# Designing a minibinder for a PEP-CTERM sorting domain-containing protein

The target is a PEP-CTERM sorting domain-containing protein from an Omnitrophica bacterium, possibly a single domain of it: MKKFGLFIMVLGCVFASKANATHILELPDSGSDSHRIELLSSNVFDGQFYVWTYKVTSGAGSSIHALSHWVIGICDEYFDHAIDPGGTTISLISPPDTDPNLGISGLKFDDGYNDDEMRTVTIYMTQSLEVTQVLVGIKSGGNEYFGYIDGPSCDPNQGHMPEPTTVALIGAGVAGLTARRKKLL

The starting design is a helical binder of 71 residues: QAGLSPSERKRAALRQARFERALAYLEANRGENARLDDAGVEAFLKQRTPSYTDEQYQVVRRRLLAIRDGQ

Predicted starting complex, target first:
Amino acid sequence: MKKFGLFIMVLGCVFASKANATHILELPDSGSDSHRIELLSSNVFDGQFYVWTYKVTSGAGSSIHALSHWVIGICDEYFDHAIDPGGTTISLISPPDTDPNLGISGLKFDDGYNDDEMRTVTIYMTQSLEVTQVLVGIKSGGNEYFGYIDGPSCDPNQGHMPEPTTVALIGAGVAGLTARRKKLL
Amino acid sequence: QAGLSPSERKRAALRQARFERALAYLEANRGENARLDDAGVEAFLKQRTPSYTDEQYQVVRRRLLAIRDGQ
């Protein structure tokens, strides 16, 4: 009985790790008539911050307006700043406040895209955070779309091993972030 | 501060901590920041100062411009 319970808990932990692999959100459907957000990396330490990188692509199909703005429900307690190389106005909307168009809280990227435009955005957190499903809202023309993507929780990592992607990207991420900081000069 | 709810006090404290880290970044990277053009200054302010008070924003902006002007 007790040995069964322990075995089940260990197996559950393995499945929980695989359940965190949802890296891509397409809204409202898929392909050129949808917007796409992809988590490229999580918790990459740059010497001060734990960096989350998303690729965001506006749809270009005949049935969808270009991405107008979007919000990601990140934890404001550990948030420091974000960078969007397109010069997007960024604001943090903390509970109980919500975005008037999308009705959700979080980090708002408030600058419109052109059709097929792709941007790589980085979010800088002050701690390594467990991956969870975070709410995303996209405003596009007169439409609002909602979905969930892997993103930073409000829970500092309790794990003993970083994600394999995080380990592989530590060197590349630090070098890339250093180059980006120099470009801001 | 008097009159702020617990959640408002927490948000203000987080905003203050972000503001202090931004000022520290400006001083630690003076050489790089001294070479920013106007677009670079605007991008920095738009991206690094979310939710700042007007006073905090102006402090960061003035400091960044002073560094660019060799001060």

The target's site combines an acidic helical patch (D76, E77), strand residues (including F49, D80, H81 and I90 to L92) and loops (including F79, D84 and S94 to D97). The binder meets it with K10, R11, L14, R18 and R21 on helix 1, Q47 and R48 on helix 2, and P50 and S51 in the next loop.

Nothing here has been assayed: all structures and effects on binding are a model's predictions. Each variant is made from, and compared with, the current lead, initially the starting design. Mutations always refer to the binder.

## The faces of helices 1 and 2

Problem: What does R21→K/Y25→K do to predicted binding?

Solution: This variant is expected to be a much weaker binder, and the model cannot place it reliably. In the lead, R21 lies against target F49 and forms a salt bridge with D80, while Y25 has no stable contact. Lysine keeps the charge but lacks arginine's flat guanidinium group, which may suit that aromatic and acidic pair. The Y25 mutation could also contribute.

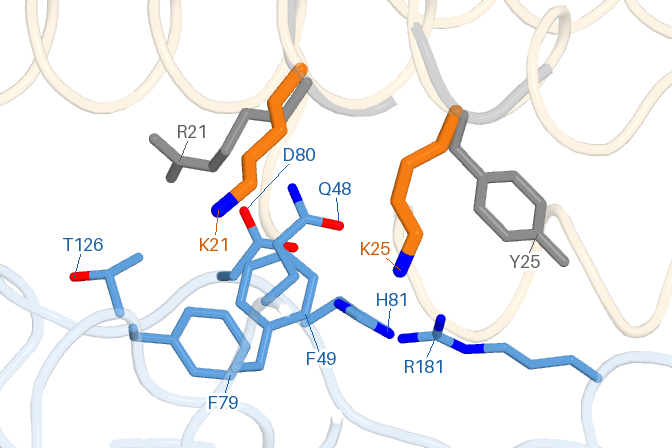
R21→K/Y25→K near target F49 and D80, with old side chains gray, new ones orange and target residues blue. Throughout, dashed lines are the polar contacts of just the one model drawn; some don't hold up in repeat predictions, and the text doesn't count them.

Problem: How does R35→L/Q47→V fare?

Solution: A weaker binder is expected, with an uncertain binding position. Q47 rests against target I83, D84 and I90 and hydrogen-bonds to the D84 backbone. Valine is shorter and has no side-chain group for that bond, a plausible cost. R35 makes no lasting target contact, but its share is not isolated.

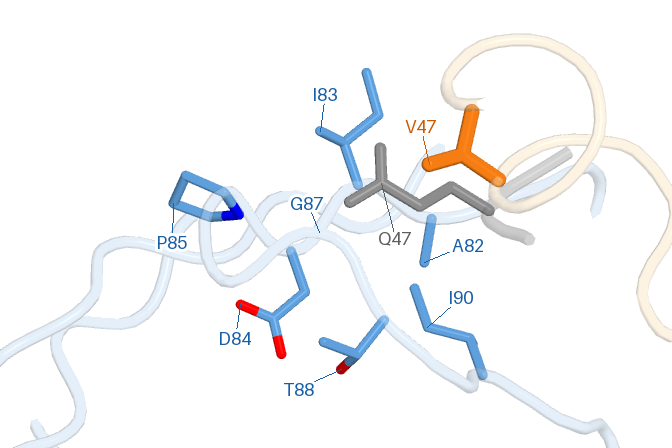
Q47→V beside target I83, D84 and I90.

Problem: What follows from N33→H/K46→M?

Solution: The prediction is a much weaker binder with no dependable placement. N33 has no stable contact, and K46 only grazes target G87 to I90. Methionine removes a positive charge facing an acidic site, but such faint contacts do not explain so large a loss.

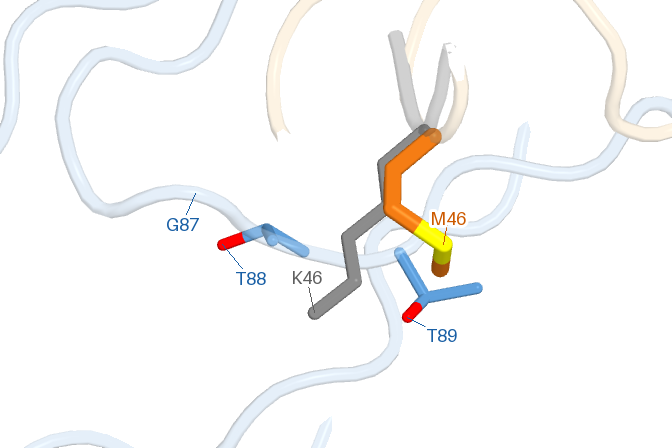
K46→M near target G87, T88 and T89.

Problem: What is the effect of R18→K/Y25→Q?

Solution: The variant is expected to bind much more weakly, and its position is unresolved. R18 hydrogen-bonds to the backbone of target D76 and F79 and lies against F79 and D80. Lysine's single amino group may be unable to span both backbone sites. However, Y25 changes too and could matter to the binder's fold.

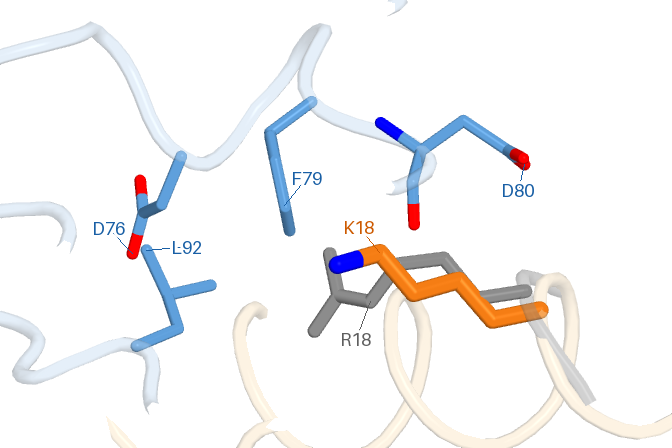
R18→K among target D76, F79, D80 and L92.

Problem: How does L14→Y/Q47→V compare with the lead?

Solution: It is expected to be a much weaker binder, with no trustworthy pose. L14 sits against target D76 and E77, where a tyrosine ring may be too bulky. Valine again removes the amide that bonds to D84, so the two costs cannot be separated.

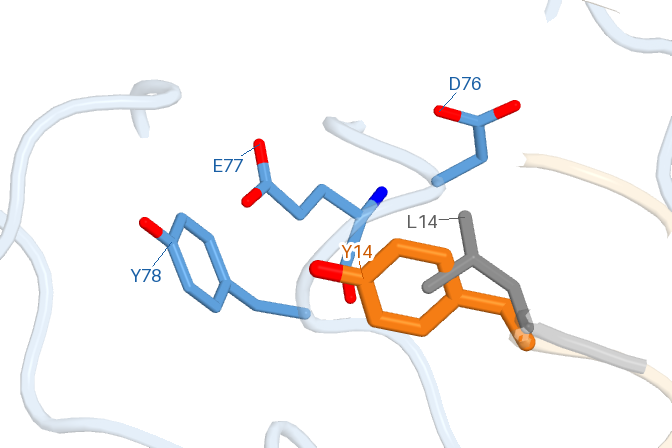
L14→Y next to target D76, E77 and Y78.

## Helix 1 and the interface's surroundings

Problem: What happens with A2→E/V59→E?

Solution: A stronger binder is expected, and this variant becomes the current lead. Neither position, in the opening loop and helix 3 respectively, holds a target contact before or after, and binder Q47 even loses its packing on target I83. The contacts do not explain the gain. The glutamates might benefit the arginine-rich binder itself by offsetting its charge.

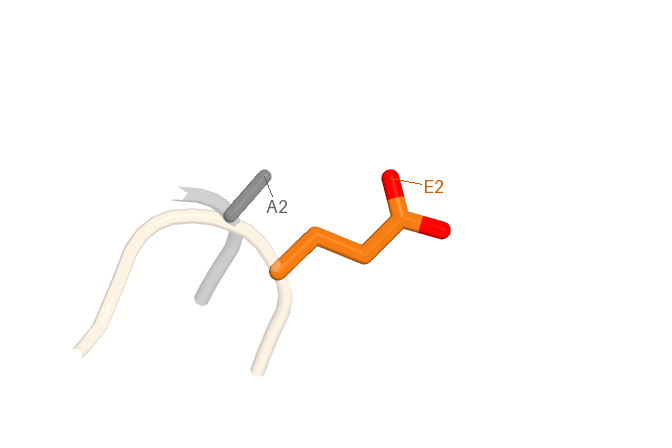
A2→E, with no target residue near enough to draw.

Problem: What does R11→D/R35→Y do?

Solution: The model predicts a much weaker binder and cannot settle on a pose. R11 lies against target S94. Aspartate shortens the side chain and reverses its charge facing an acidic site, so repulsion is plausible. R35, without a stable contact, may also play a part.

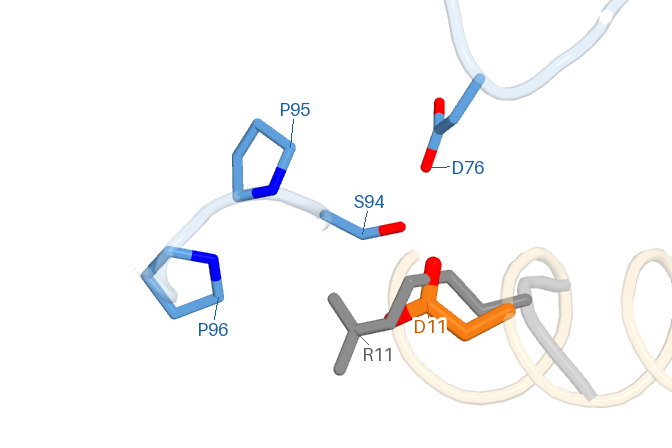
R11→D near target D76, S94, P95 and P96.

Problem: How does A34→L/L36→A turn out?

Solution: It is expected to be a weaker binder. Neither residue, in helix 1 or the following loop, engages the target steadily in either form, yet binder Q47 stops packing on target D84. An indirect change in how the binder's helices sit is possible.

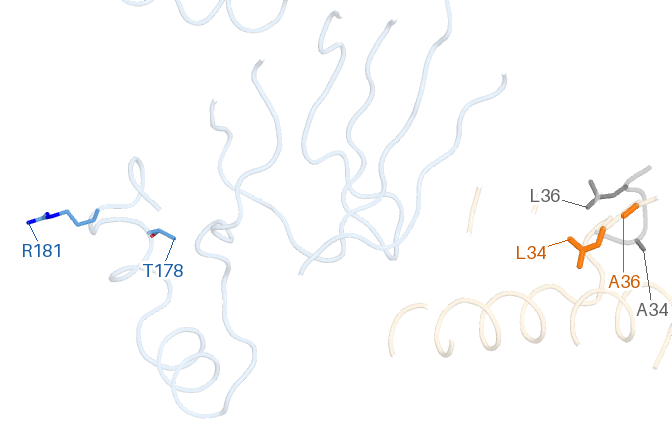
A34→L/L36→A with target T178 and R181.

Problem: What does L14→A do on its own?

Solution: Predicted binding is about unchanged, and the lead stays. Alanine still touches target E77 but no longer D76, which binder R11 now reaches instead of S94. The K10 salt bridge to E77 and the Q47 packing on D84 also disappear. Leucine's bulk therefore seems dispensable.

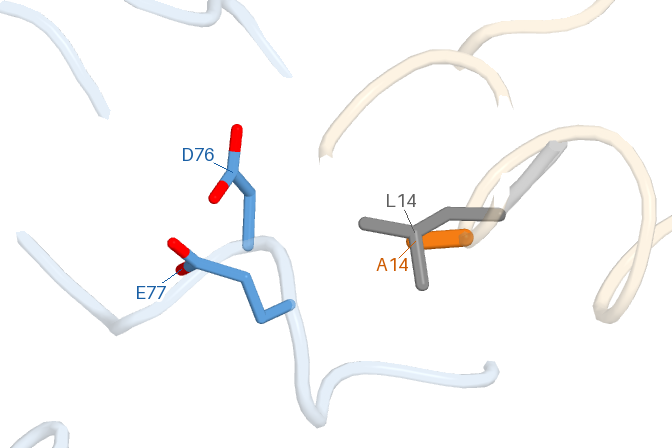
L14→A beside target D76 and E77.

Problem: What is the result of D37→N?

Solution: The variant is expected to be a weaker binder. Neither side chain at this loop position makes a lasting target contact, so the contacts offer no explanation. Aspartate's charge may help stabilize the turn into helix 2.

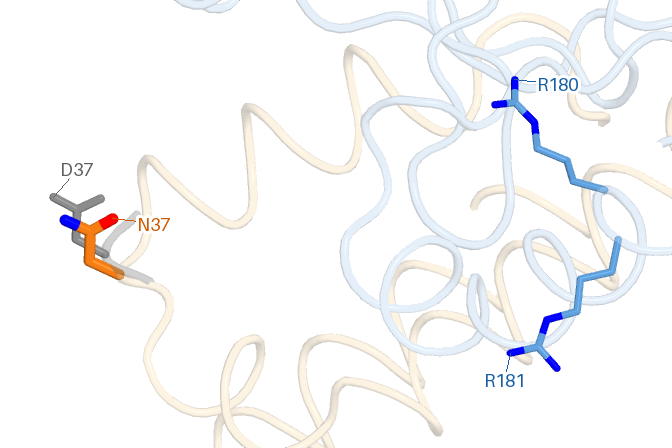
D37→N near target R180 and R181.

Problem: How does A34→V fare?

Solution: A weaker binder is predicted. Position 34 still has no stable contact, but the pose shifts. Binder R48 gains a hydrogen bond to target H81, while R21 leaves F49, and K46 and Q47 lose their backbone bond and packing, respectively, with I90. Both this and the earlier leucine variant fit the idea that a larger hydrophobic side chain here disturbs the binder's shape.

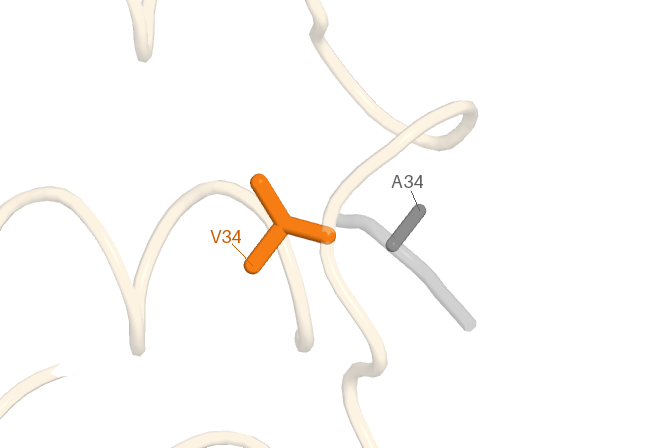
A34→V, with no target residue near enough to draw.

## The acidic patch and the flanking loops

Problem: What does K10→N/R18→H do?

Solution: It is expected to be a much weaker binder, and no reliable pose emerges. K10 packs against and forms a salt bridge with target E77, which neutral asparagine cannot reproduce. Histidine, short and mostly uncharged, probably cannot replace R18's bonds to the D76 and F79 backbone. Either mutation could dominate.

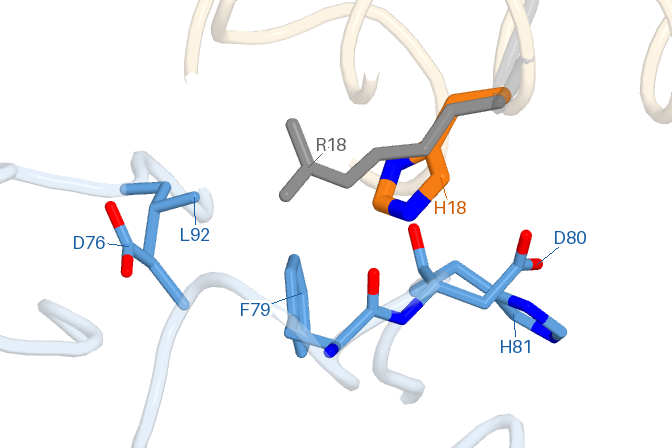
R18→H among target D76, F79, D80 and H81.

Problem: What comes of K10→R/S51→D?

Solution: This variant is expected to be a stronger binder and takes over as the current lead. R10 forms a salt bridge with target D76, replacing lysine's with E77. D51 packs against target L92, which serine only brushes in the previous lead. Either a better-placed charge or a closer loop contact could account for the gain.

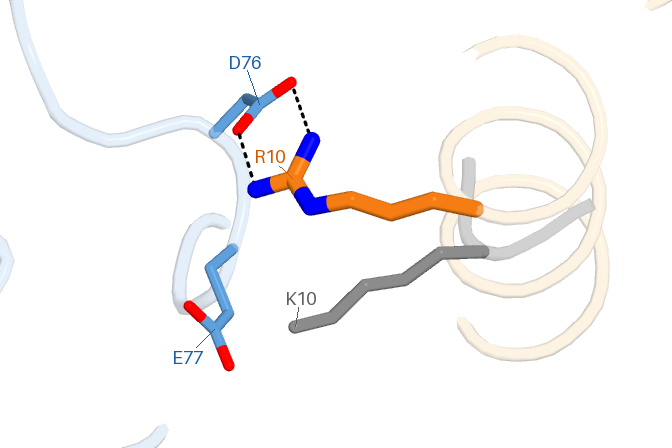
K10→R beside target D76 and E77.

Problem: How does R10→N/R18→Q compare?

Solution: A much weaker binder is expected, with its placement uncertain. Asparagine cannot keep R10's salt bridge to target D76, and glutamine shortens the side chain lying along F79 and D80. Losing both positive charges probably suits this acidic patch poorly.

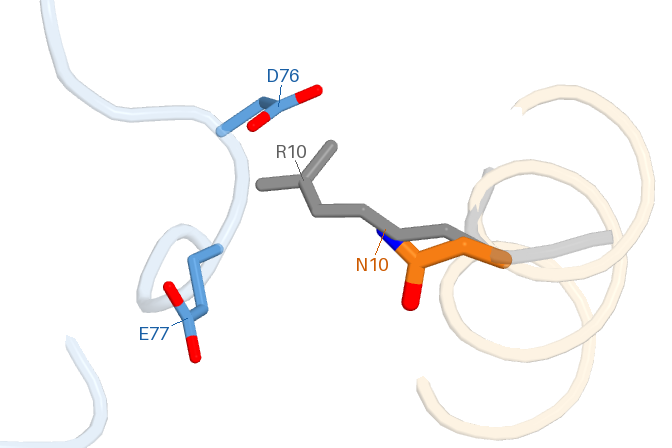
R10→N near target D76 and E77.

Problem: What is the effect of S7→D?

Solution: The model expects a much weaker binder and finds no convincing pose. S7, early in helix 1, only skims target P95 and P96. Aspartate may crowd these prolines or be repelled by the adjacent D97, though the light contact alone does not explain the result.

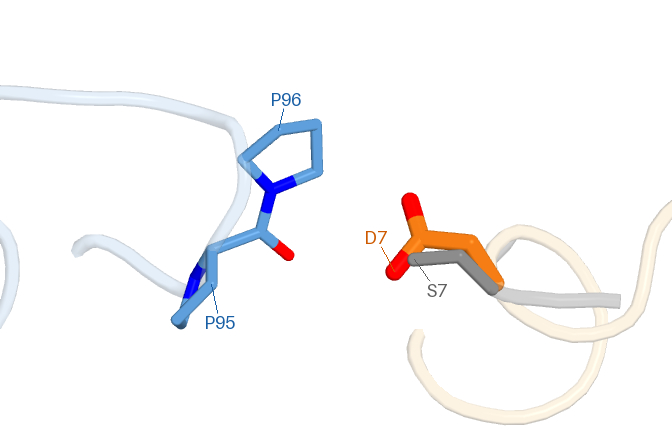
S7→D near target P95 and P96.

Problem: What does A43→T do?

Solution: It is expected to be a stronger binder and becomes the current lead. Both alanine and threonine at this helix 2 position just graze target G87. Threonine adds a methyl and a hydroxyl, but no new contact accounts for the improvement.

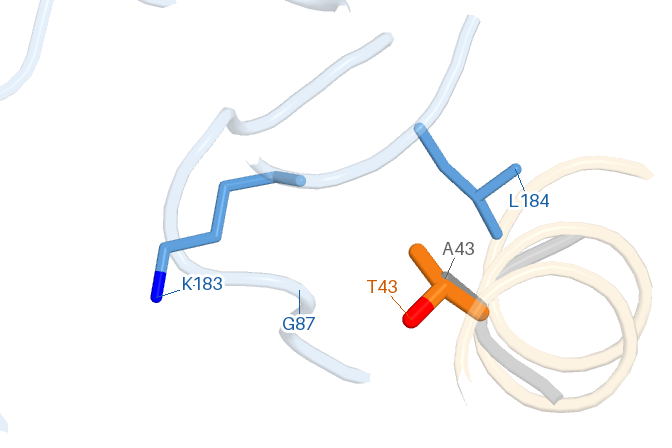
A43→T with target G87, K183 and L184.

## What the target wants

The best design carries A2→E/K10→R/A43→T/S51→D/V59→E and is expected to be a much stronger binder than the start, with a confidently modelled interface: QEGLSPSERRRAALRQARFERALAYLEANRGENARLDDAGVETFLKQRTPDYTDEQYQEVRRRLLAIRDGQ

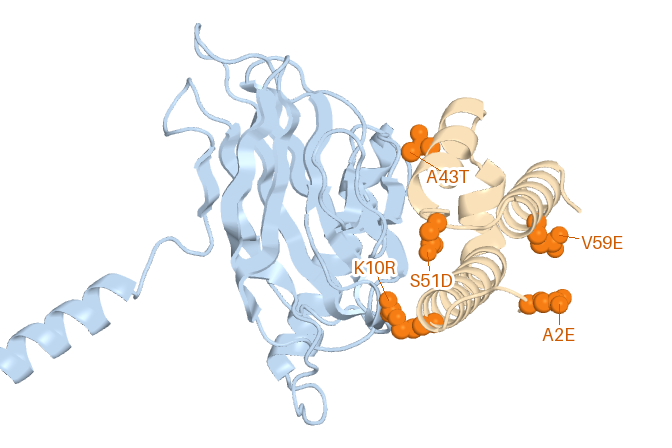
The whole final complex, with the target pale blue, the binder pale orange and side chains that differ from the start as orange spheres.

The predictions favor long, positive side chains along binder helix 1. R10 pairs with target D76, R11 with D97, and R21 with D80 while resting on F49. R18 bonds to the backbone of D76 and F79. Position 14 accepts leucine or alanine.

On the other side, they favor a side chain that can hydrogen-bond at 47, where glutamine binds the backbone of target D84 and T88 and packs on I90. Binder K46 and P50 make backbone bonds to target I90 and L92, while R48 rests on H81 and D51 on L92. Threonine at 43 and the paired glutamates at 2 and 59 are favored for reasons the contacts leave open.

Single mutations argue against aspartate at 7, valine at 34 and asparagine at 37. With less certainty, since these come only in pairs, the predictions also disfavor replacing R11, R18 or R21, removing the charge at 10 or 46, and placing tyrosine at 14 or valine at 47.